Client: A tyrosine stands out on a strand of my target, a bacterial PqqD family protein, beside a helix bearing both charged and hydrophobic side chains. The target sequence is: MLMLSSTVSIKHEEENYMLFDNSNGNIYKINEVSHKILSLCDGENSNENIILSLTNEFDVAKADVKKDFNDLIKILLNKQYIYDNDN

My starting binder is a nanobody, numbered sequentially along its chain: QVQLQESGGGLVQAGGSLRLSCAASGRSFSLYAIGWFRQAPGKEREFVTAIGFDGGSTNYADSVKGRFTISRDNAKNTAYLQMNSLKPEDTAVYYCAGSSFEGSTDSEDYPYWGQGTQVTVSS

This is the structural model for those sequences.
């Protein structure tokens, strides 16, 4: 299951969603959907459960959410901002 | 998924202007930051400019600052690149791209790409 890296923090202030890379001090503004995905990367949510939560919260077609999720996860894994803590 | 299509390219004399459009297929366009990249013959693709999700932040490559202006209209699912004072060095295929991250100059942070539009600036 997906897990947020210990070197990364996420934050929501007013209408701004941010990701902090504490290993190098970089700060990124991200969209609300990405922030929600990252908030659910706690090692206890399956990819299916995350996709379902997004579909319910944002009232968007499941196929579109699934594509956006998979594209985002690929980037986050490549940057090592998330990892899969499953076996 | 968002699909992007550029338009507005063409042939223009040096010192002239062109306006490029990047139209998105009707999907939560405001969720994506939009970047413009360009590739000249024999050169690597390079960053030109980017605009944040709601248009509040912009970033320009030094080579285009003061000449190019990026904008977006989220109600029309469209971003624009106004190119003024064009030079022969601006000749390239121009691509729009979409990302969940604002302000990135790294093309690998952009999973969504248009097909490109040719801009040719003659002397």
């Amino acid at each position: 299951m997906l897990m947020l890296s210990s070197t990364v923090s996420i934050k929501h202030e007013e209408e701004n969603y941010m990701l902090f890379d504490n290993s190098n001090g970089n700060i990124y503004k991200i969209n609300e959907v990405s922030h929600k995905i990252l908030s659910l990367c706690d090692g206890e949510n399956s990819n299916e459960n995350i996709i379902l939560s997004l579909t319910n919260e944002f009232d968007v077609a499941k196929a579109d959410v699934k594509k956006d999720f998979n594209d985002l996860i690929k980037i986050l894994l490549n940057k090592q901002y998330i990892y899969d803590n499953d076996n | 998924q968002v699909q992007l299509q550029e338009s507005g390219g063409g042939l223009v004399q040096a010192g002239g202007s062109l306006r490029l459009s990047c139209a998105a297929s009707g999907r939560s366009f405001s969720l994506y930051a939009i970047g413009w990249f360009r590739q000249a013959p024999g050169k690597e693709r390079e960053f030109v400019t980017a605009i944040g999700f709601d248009g509040g932040s912009t970033n320009y490559a030094d080579s285009v600052k003061g000449r190019f202006t990026i904008s977006r209209d989220n109600a029309k699912n469209t971003a624009y690149l106004q190119m003024n004072s064009l030079k022969p060095e601006d000749t390239a295929v121009y691509y729009c791209a979409g990302s969940s991250f604002e302000g990135s100059t790294d093309s690998e942070d952009y999973p969504y790409w248009g097909q490109g539009t040719q801009v040719t600036v003659s002397s």

Consultant: That tyrosine is the target's Tyr28. Nothing here is measured: every structure and outcome comes from a model's predictions. Each trial is compared with the incumbent, the best design so far.

Client: Trial 1 combines F53Q in the binder's CDR2 with E108D and D109E in CDR3. How does it fare?

Consultant: Predicted binding is reduced. In the incumbent, Phe53 rests on the target's Lys29, Ile30 and Asn31, Glu108 grazes the helix, and Asp109 forms a salt bridge with target Lys79. The variant has no reliable pose, so its contacts cannot tell us which replacement matters.

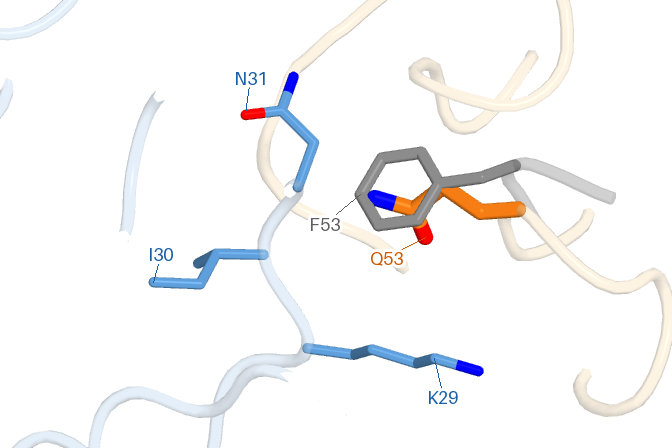
F53Q near target Lys29, Ile30 and Asn31, with the old side chain gray, the new one orange and target residues blue. Each close-up shows one of several predicted models, with close polar atoms joined by dashes; the text counts only contacts that most of the models share.

Client: Trial 2 has L31V in CDR1, with F53M and D109K.

Consultant: It is a far poorer predicted binder, again without a dependable pose. Binder Leu31 originally makes a backbone hydrogen bond to target Asn31. Putting lysine where aspartate pairs with target Lys79 could cause repulsion, but that replacement is not isolated.

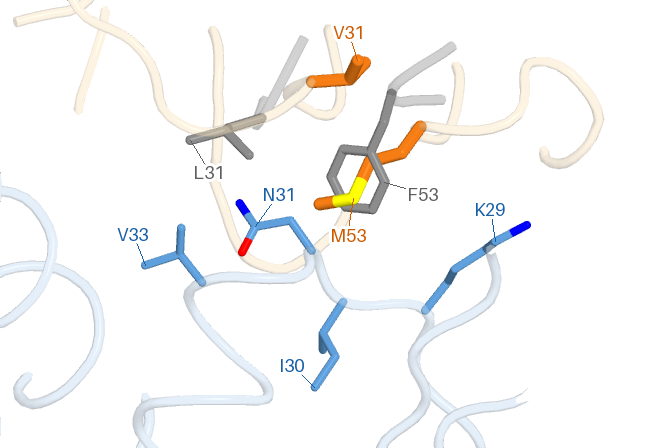
F53M and L31V with target Lys29, Ile30, Asn31 and Val33.

Client: What about L31H with F101W, in CDR3, for trial 3?

Consultant: Predicted binding is essentially unchanged. Histidine keeps the backbone bond to target Asn31. Phe101 lies against target Tyr28 and Ile30, and tryptophan extends that reach to Ile75, Leu76, Lys79 and Tyr81. Touching more of the target need not mean fitting it better.

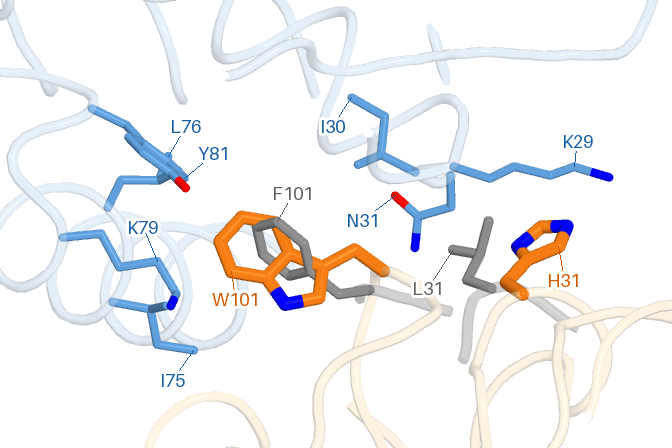
F101W and L31H with target Asn31, Ile30, Ile75, Leu76 and Tyr81.

Client: Trial 4 is F101L alone.

Consultant: This is a better predicted binder and becomes the incumbent. Leucine keeps target Tyr28, gives up Ile30, and reaches Ile75 and Leu76. Binder Ser104 also settles against Tyr28, and Asp109 against Lys79. A compact, branched side chain seems to suit this hydrophobic patch between strand and helix.

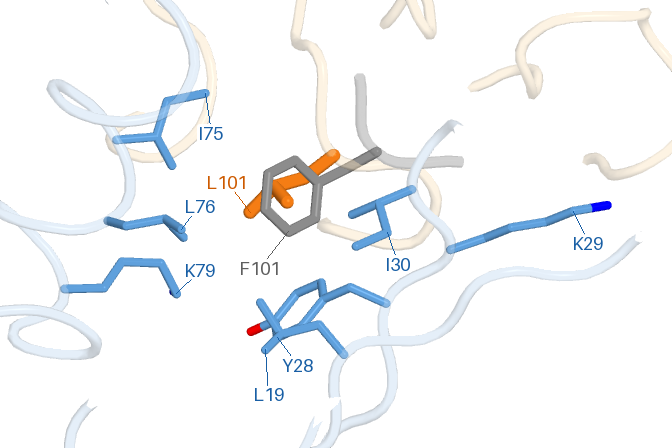
F101L among target Tyr28, Ile30, Ile75 and Leu76.

Client: And Y32F, in CDR1, as trial 5?

Consultant: Predicted binding is reduced. Binder Tyr32 hydrogen-bonds to target Asp71, whereas phenylalanine, lacking the hydroxyl, only brushes it. In this incumbent, losing that bond is the likely cost.

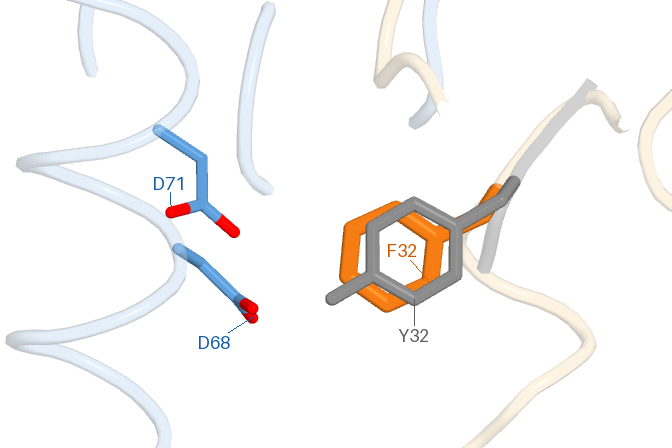
Y32F beside target Asp68 and Asp71.

Client: Trial 6 makes the replacement S100A in CDR3.

Consultant: The result is a poorer predicted binder. Ser100 lightly touches target Lys29, Ile30, Asp71, Leu72 and Ile75, while alanine retains only the faint strand contacts. Serine's small polar group may suit this spot, though such weak contacts explain little.

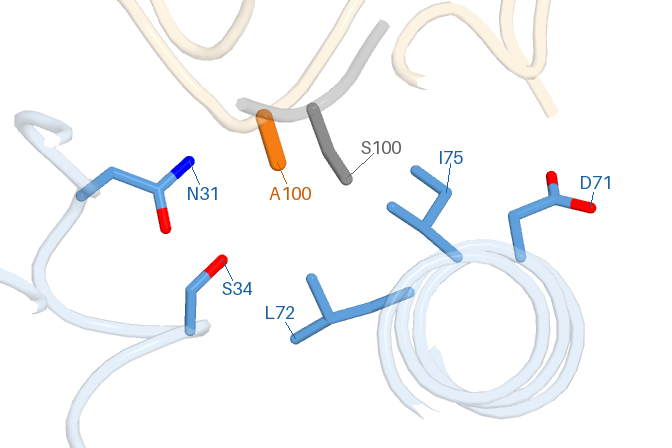
S100A with target Asn31, Asp71, Leu72 and Ile75.

Client: Trial 7 brings together R27Y in CDR1 and D109M and Y112H in CDR3.

Consultant: Predicted binding stays about level, so the incumbent remains. At binder position 27, a salt bridge to target Asp68 becomes a hydrogen bond, with packing on Val60, Asp64 and Asp68. His112 bonds to target Asp71 as tyrosine does. Met109 lies against target Tyr28, Ile75 and Lys79, while binder Asp106 takes over the salt bridge to Lys79, perhaps compensating.

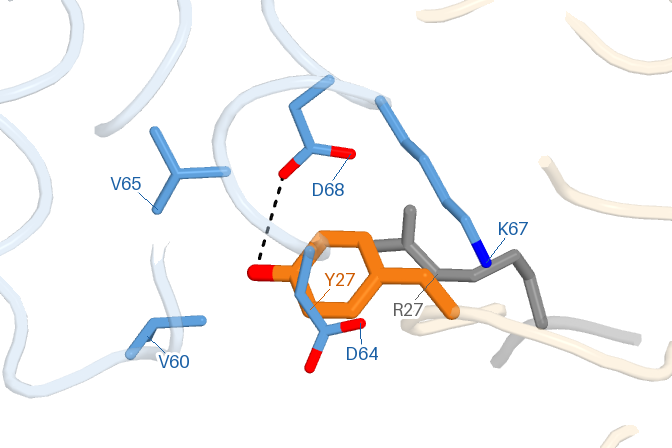
R27Y with target Val60, Asp64, Lys67 and Asp68.

Client: For trial 8, what do F29H in CDR1 and E102D in CDR3 do?

Consultant: Predicted binding is improved, and both are carried forward. Binder Phe29 has no lasting contact, but histidine leans on target Asp68. Asp102 preserves glutamate's backbone pairing and packing with target Lys29. Binder Ser30 gains a hydrogen bond to target Asp71, and binder Tyr32 now lies on target Lys29 and Ile30, while Phe53 leaves Ile30. CDR1 appears to seat better, though neither replacement can claim that alone.

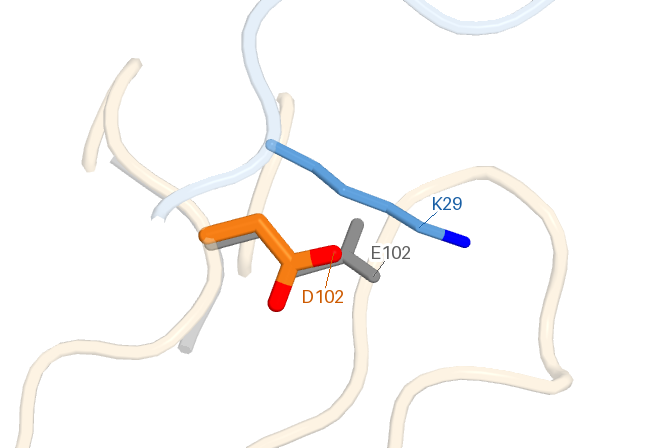
E102D beside target Lys29.

Client: Trial 9 is S100T.

Consultant: That gives a poorer predicted binder. Threonine presses on target Ile75, which serine merely skims, and binder Ser30 loses its bond to target Asp71, resting on Asp68 instead. Since alanine also fares worse, the position seems to want both a hydroxyl and little bulk.

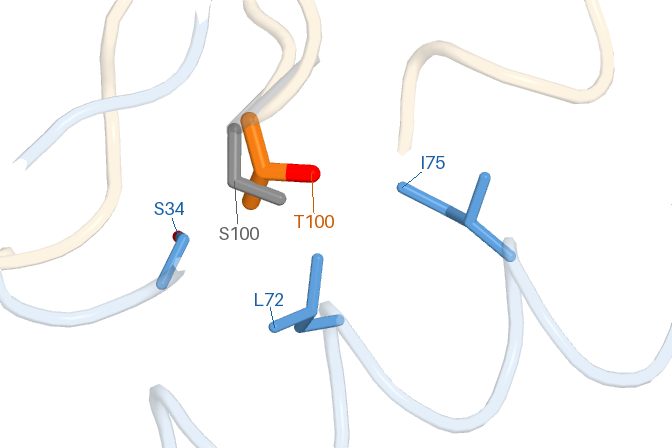
S100T with target Ser34, Leu72 and Ile75.

Client: How does trial 10 go, with S30T in CDR1 and S104G in CDR3?

Consultant: Predicted binding is sharply reduced, and no trustworthy pose emerges. The incumbent's Ser30 bonds to target Asp71, and its Ser104 sits against target Tyr28. Threonine adds a branch and glycine loosens a loop; either could be responsible.

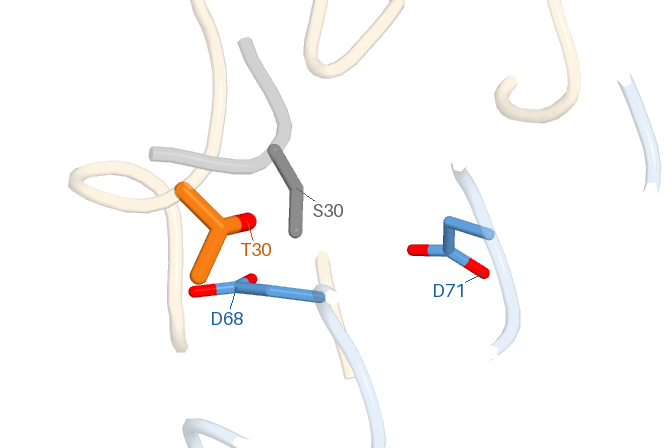
S30T, with the variant laid onto the earlier design's pose, near target Asp68 and Asp71.

Client: Trial 11 is S104I by itself.

Consultant: It is a much poorer predicted binder. Isoleucine still contacts target Tyr28, but binder Ser30 loses target Asp71, and binder Tyr32 leaves target Lys29 and Ile30 to bond with Asp68. Contacts also appear from binder Gln1 to target Lys67 and from binder Leu31 to target Asn31. The added bulk may unsettle the whole nanobody's seating.

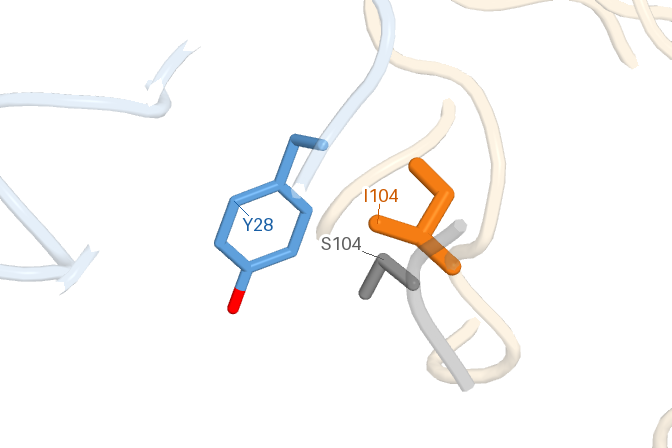
S104I against target Tyr28.

Client: Trial 12 combines S28T in CDR1 with E108S and P111L in CDR3.

Consultant: We get a better predicted binder, and a new incumbent. Pro111 contacts target Ile75, whereas leucine spans Asp71, Lys74 and Ile75. Ser108 gives up glutamate's hydrogen bond to target Asn78, and binder position 28 makes no persistent contact either way. Binder His29 gains a hydrogen bond to target Asp68. Leucine's broader cover of the helix is a plausible contributor, but it is not isolated.

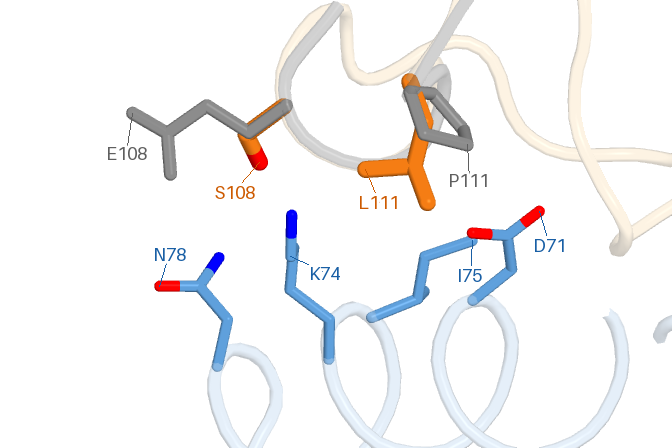
P111L and E108S along target Asp71, Lys74, Ile75 and Asn78.

Client: What happens in trial 13, with R27M, S100N and D109Y?

Consultant: Predicted binding is greatly reduced. Met27 and Tyr109 forfeit the salt bridges to target Asp68 and Lys79, although the tyrosine bonds to target Tyr81. Asn100 adds hydrogen bonds to target Asn31 and Ser34. The pose shifts: binder Phe53 returns to the target strand, Tyr32 leaves it, and His29 loses its bond to target Asp68. The new bonds apparently fail to repay the losses.

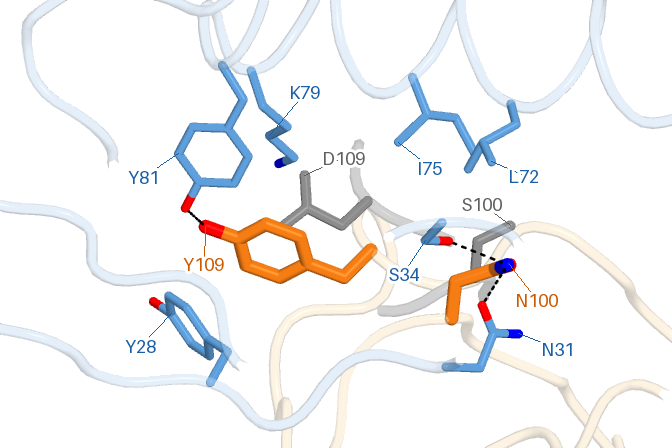
S100N and D109Y with target Asn31, Ser34, Lys79 and Tyr81.

Client: Trial 14 pairs L101W with L111I.

Consultant: This variant is a far poorer predicted binder. Trp101 keeps target Ile75, Leu76 and Lys79 but loses Tyr28, and Ile111 loses target Lys74. The hydrogen bonds from binder His29 to target Asp68 and binder Tyr112 to target Asp71 also disappear. Both side chains remain hydrophobic, so shape probably matters, though the blame cannot be divided.

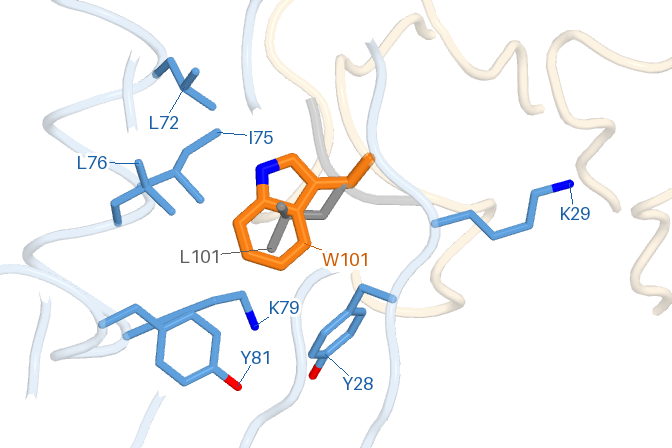
L101W among target Tyr28, Ile75, Leu76 and Lys79.

Client: Trial 15 is Y32F together with F53D.

Consultant: Predicted binding is improved, so this pair joins the incumbent. Binder Phe32 lies on target Lys29, Ile30 and Asn31, just as tyrosine does. Unlike in trial 5, the hydroxyl has no bond to target Asp71 to lose, which may explain why removing it is now tolerated. Position 53 has no stable contact before or after. An acid near target Lys29 might help, but the contacts do not explain the gain.

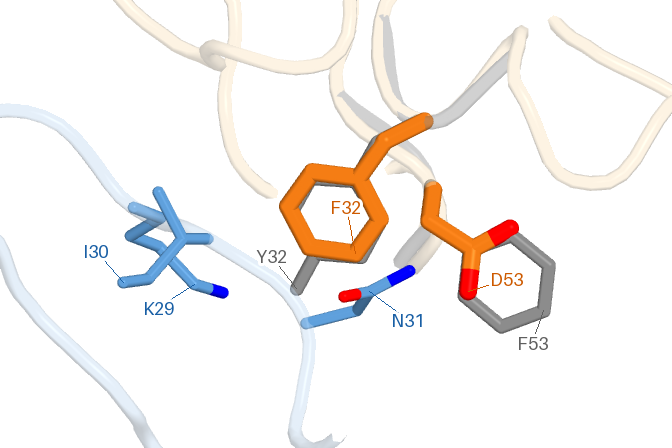
Y32F and F53D with target Lys29, Ile30 and Asn31.

Client: And trial 16, S30T with G103K in CDR3?

Consultant: Predicted binding is heavily reduced, with no credible pose. In the incumbent, Ser30 bonds to target Asp71 and Gly103 just grazes target Tyr28, where lysine may not fit. S30T is shared with trial 10, which makes it suspect, but it has company both times.

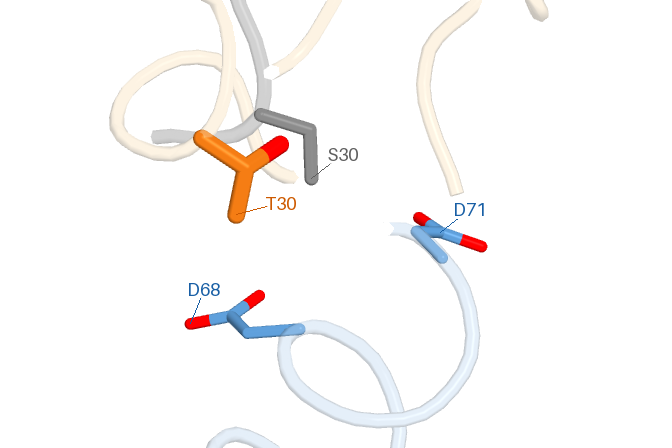
S30T near target Asp68 and Asp71.

Client: Trial 17 has H29V, plus D106N in CDR3.

Consultant: The design is a much poorer predicted binder. Valine loses histidine's hydrogen bond and packing with target Asp68, and Asn106 loses a faint contact with target Lys79. Binder Ser30 and Phe32 also let go of target Asp71 and of Lys29 and Ile30, respectively. Those contacts arrive with His29 in trial 8, suggesting that it steadies CDR1, although the lost charge at 106 may contribute.

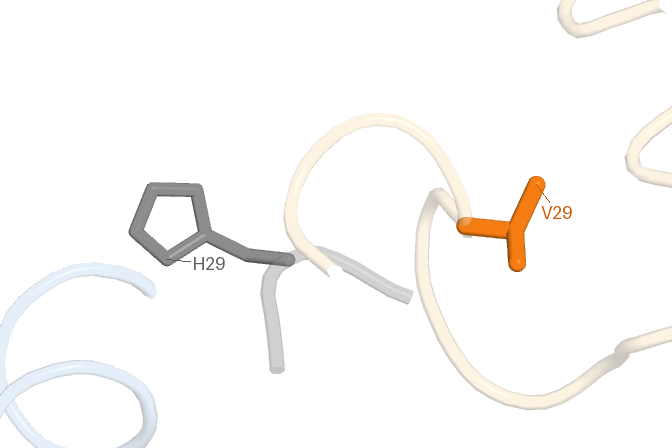
H29V, with the old binder laid onto the new pose and no target residue close enough to draw.

Client: What of L101F and D109N in trial 18?

Consultant: Predicted binding is far weaker, and the pose is too uncertain to read. The incumbent's Leu101 nestles among target Tyr28, Ile75, Leu76 and Lys79, and its Asp109 pairs with Lys79. This variant both undoes the gain of trial 4 and neutralizes that acid, so both may cost something.

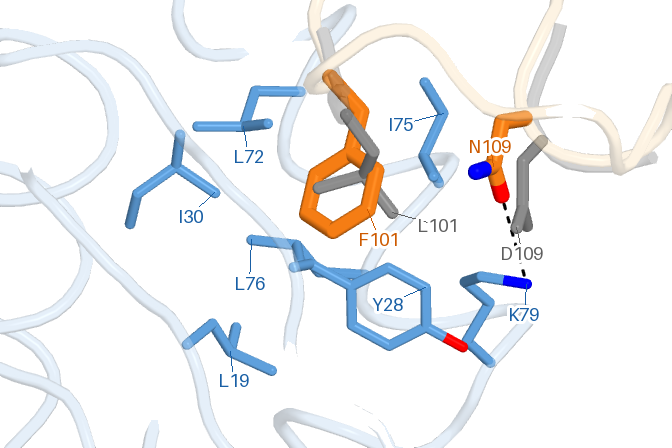
L101F and D109N with target Tyr28, Ile75, Leu76 and Lys79.

Client: Trial 19 is S30R.

Consultant: It makes a far poorer predicted binder. Arginine trades serine's hydrogen bond to target Asp71 for salt bridges with Asp68 and Asp71, and lies against Lys67. However, binder Tyr112 loses its bond to target Lys67 and its packing on Asp71. The long side chain may crowd out its neighbor despite the matching charge.

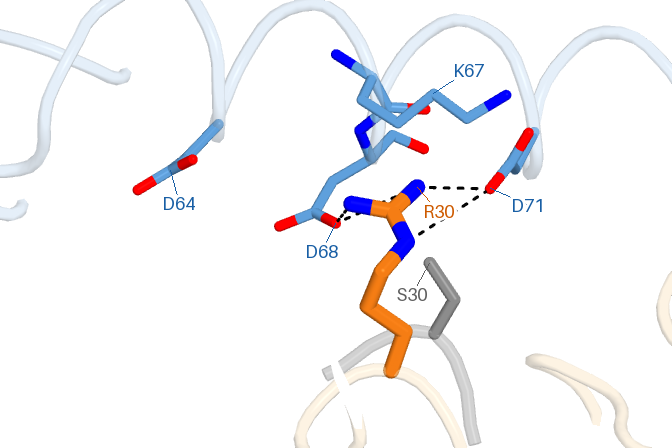
S30R with target Asp64, Lys67, Asp68 and Asp71.

Client: Which design is best overall?

Consultant: The incumbent from trial 15, a far better predicted binder than the start, with a confidently modelled interface. It carries S28T, F29H, Y32F, F53D, F101L, E102D, E108S and P111L. Its sequence is: QVQLQESGGGLVQAGGSLRLSCAASGRTHSLFAIGWFRQAPGKEREFVTAIGDDGGSTNYADSVKGRFTISRDNAKNTAYLQMNSLKPEDTAVYYCAGSSLDGSTDSSDYLYWGQGTQVTVSS

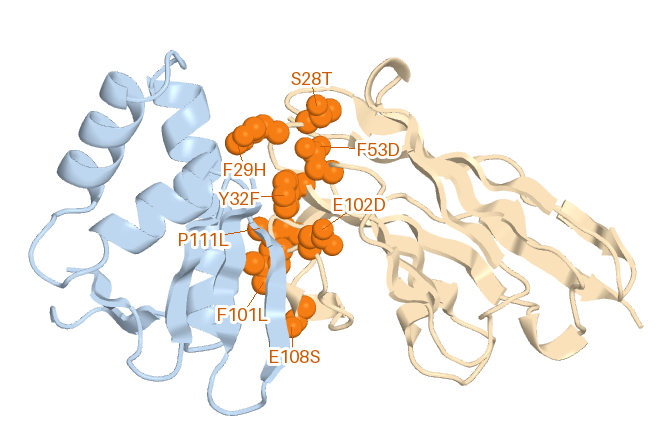
The whole final complex, with the target pale blue, the binder pale orange and side chains that differ from the start as orange spheres.

Client: So what does this target want from a binder?

Consultant: The predictions favor aliphatic cover for its hydrophobic patch. Leucine at binder position 101, the one improvement isolated by a trial, meets target Tyr28, Ile75 and Leu76, and Leu111 covers the adjoining helix. Along the target's strand, binder Phe32 supplies an aromatic face and Asp102 a backbone hydrogen bond to Lys29.

They also favor polar partners for the charged rim. Binder Arg27 pairs with target Asp64 and Asp68, His29 bonds to Asp68, and Ser30 and Tyr112 bond to Asp71. Binder acids meet the target's lysines: Asp54 at Lys29, and Asp109 at Lys79, where Asp106 may be able to stand in.

They favor keeping serine at binder positions 30, 100 and 104. Avoid added bulk there, aromatic rings at 101, and leaving target Lys79 without an acidic partner. A new contact is a poor bargain in these models when it displaces those around it.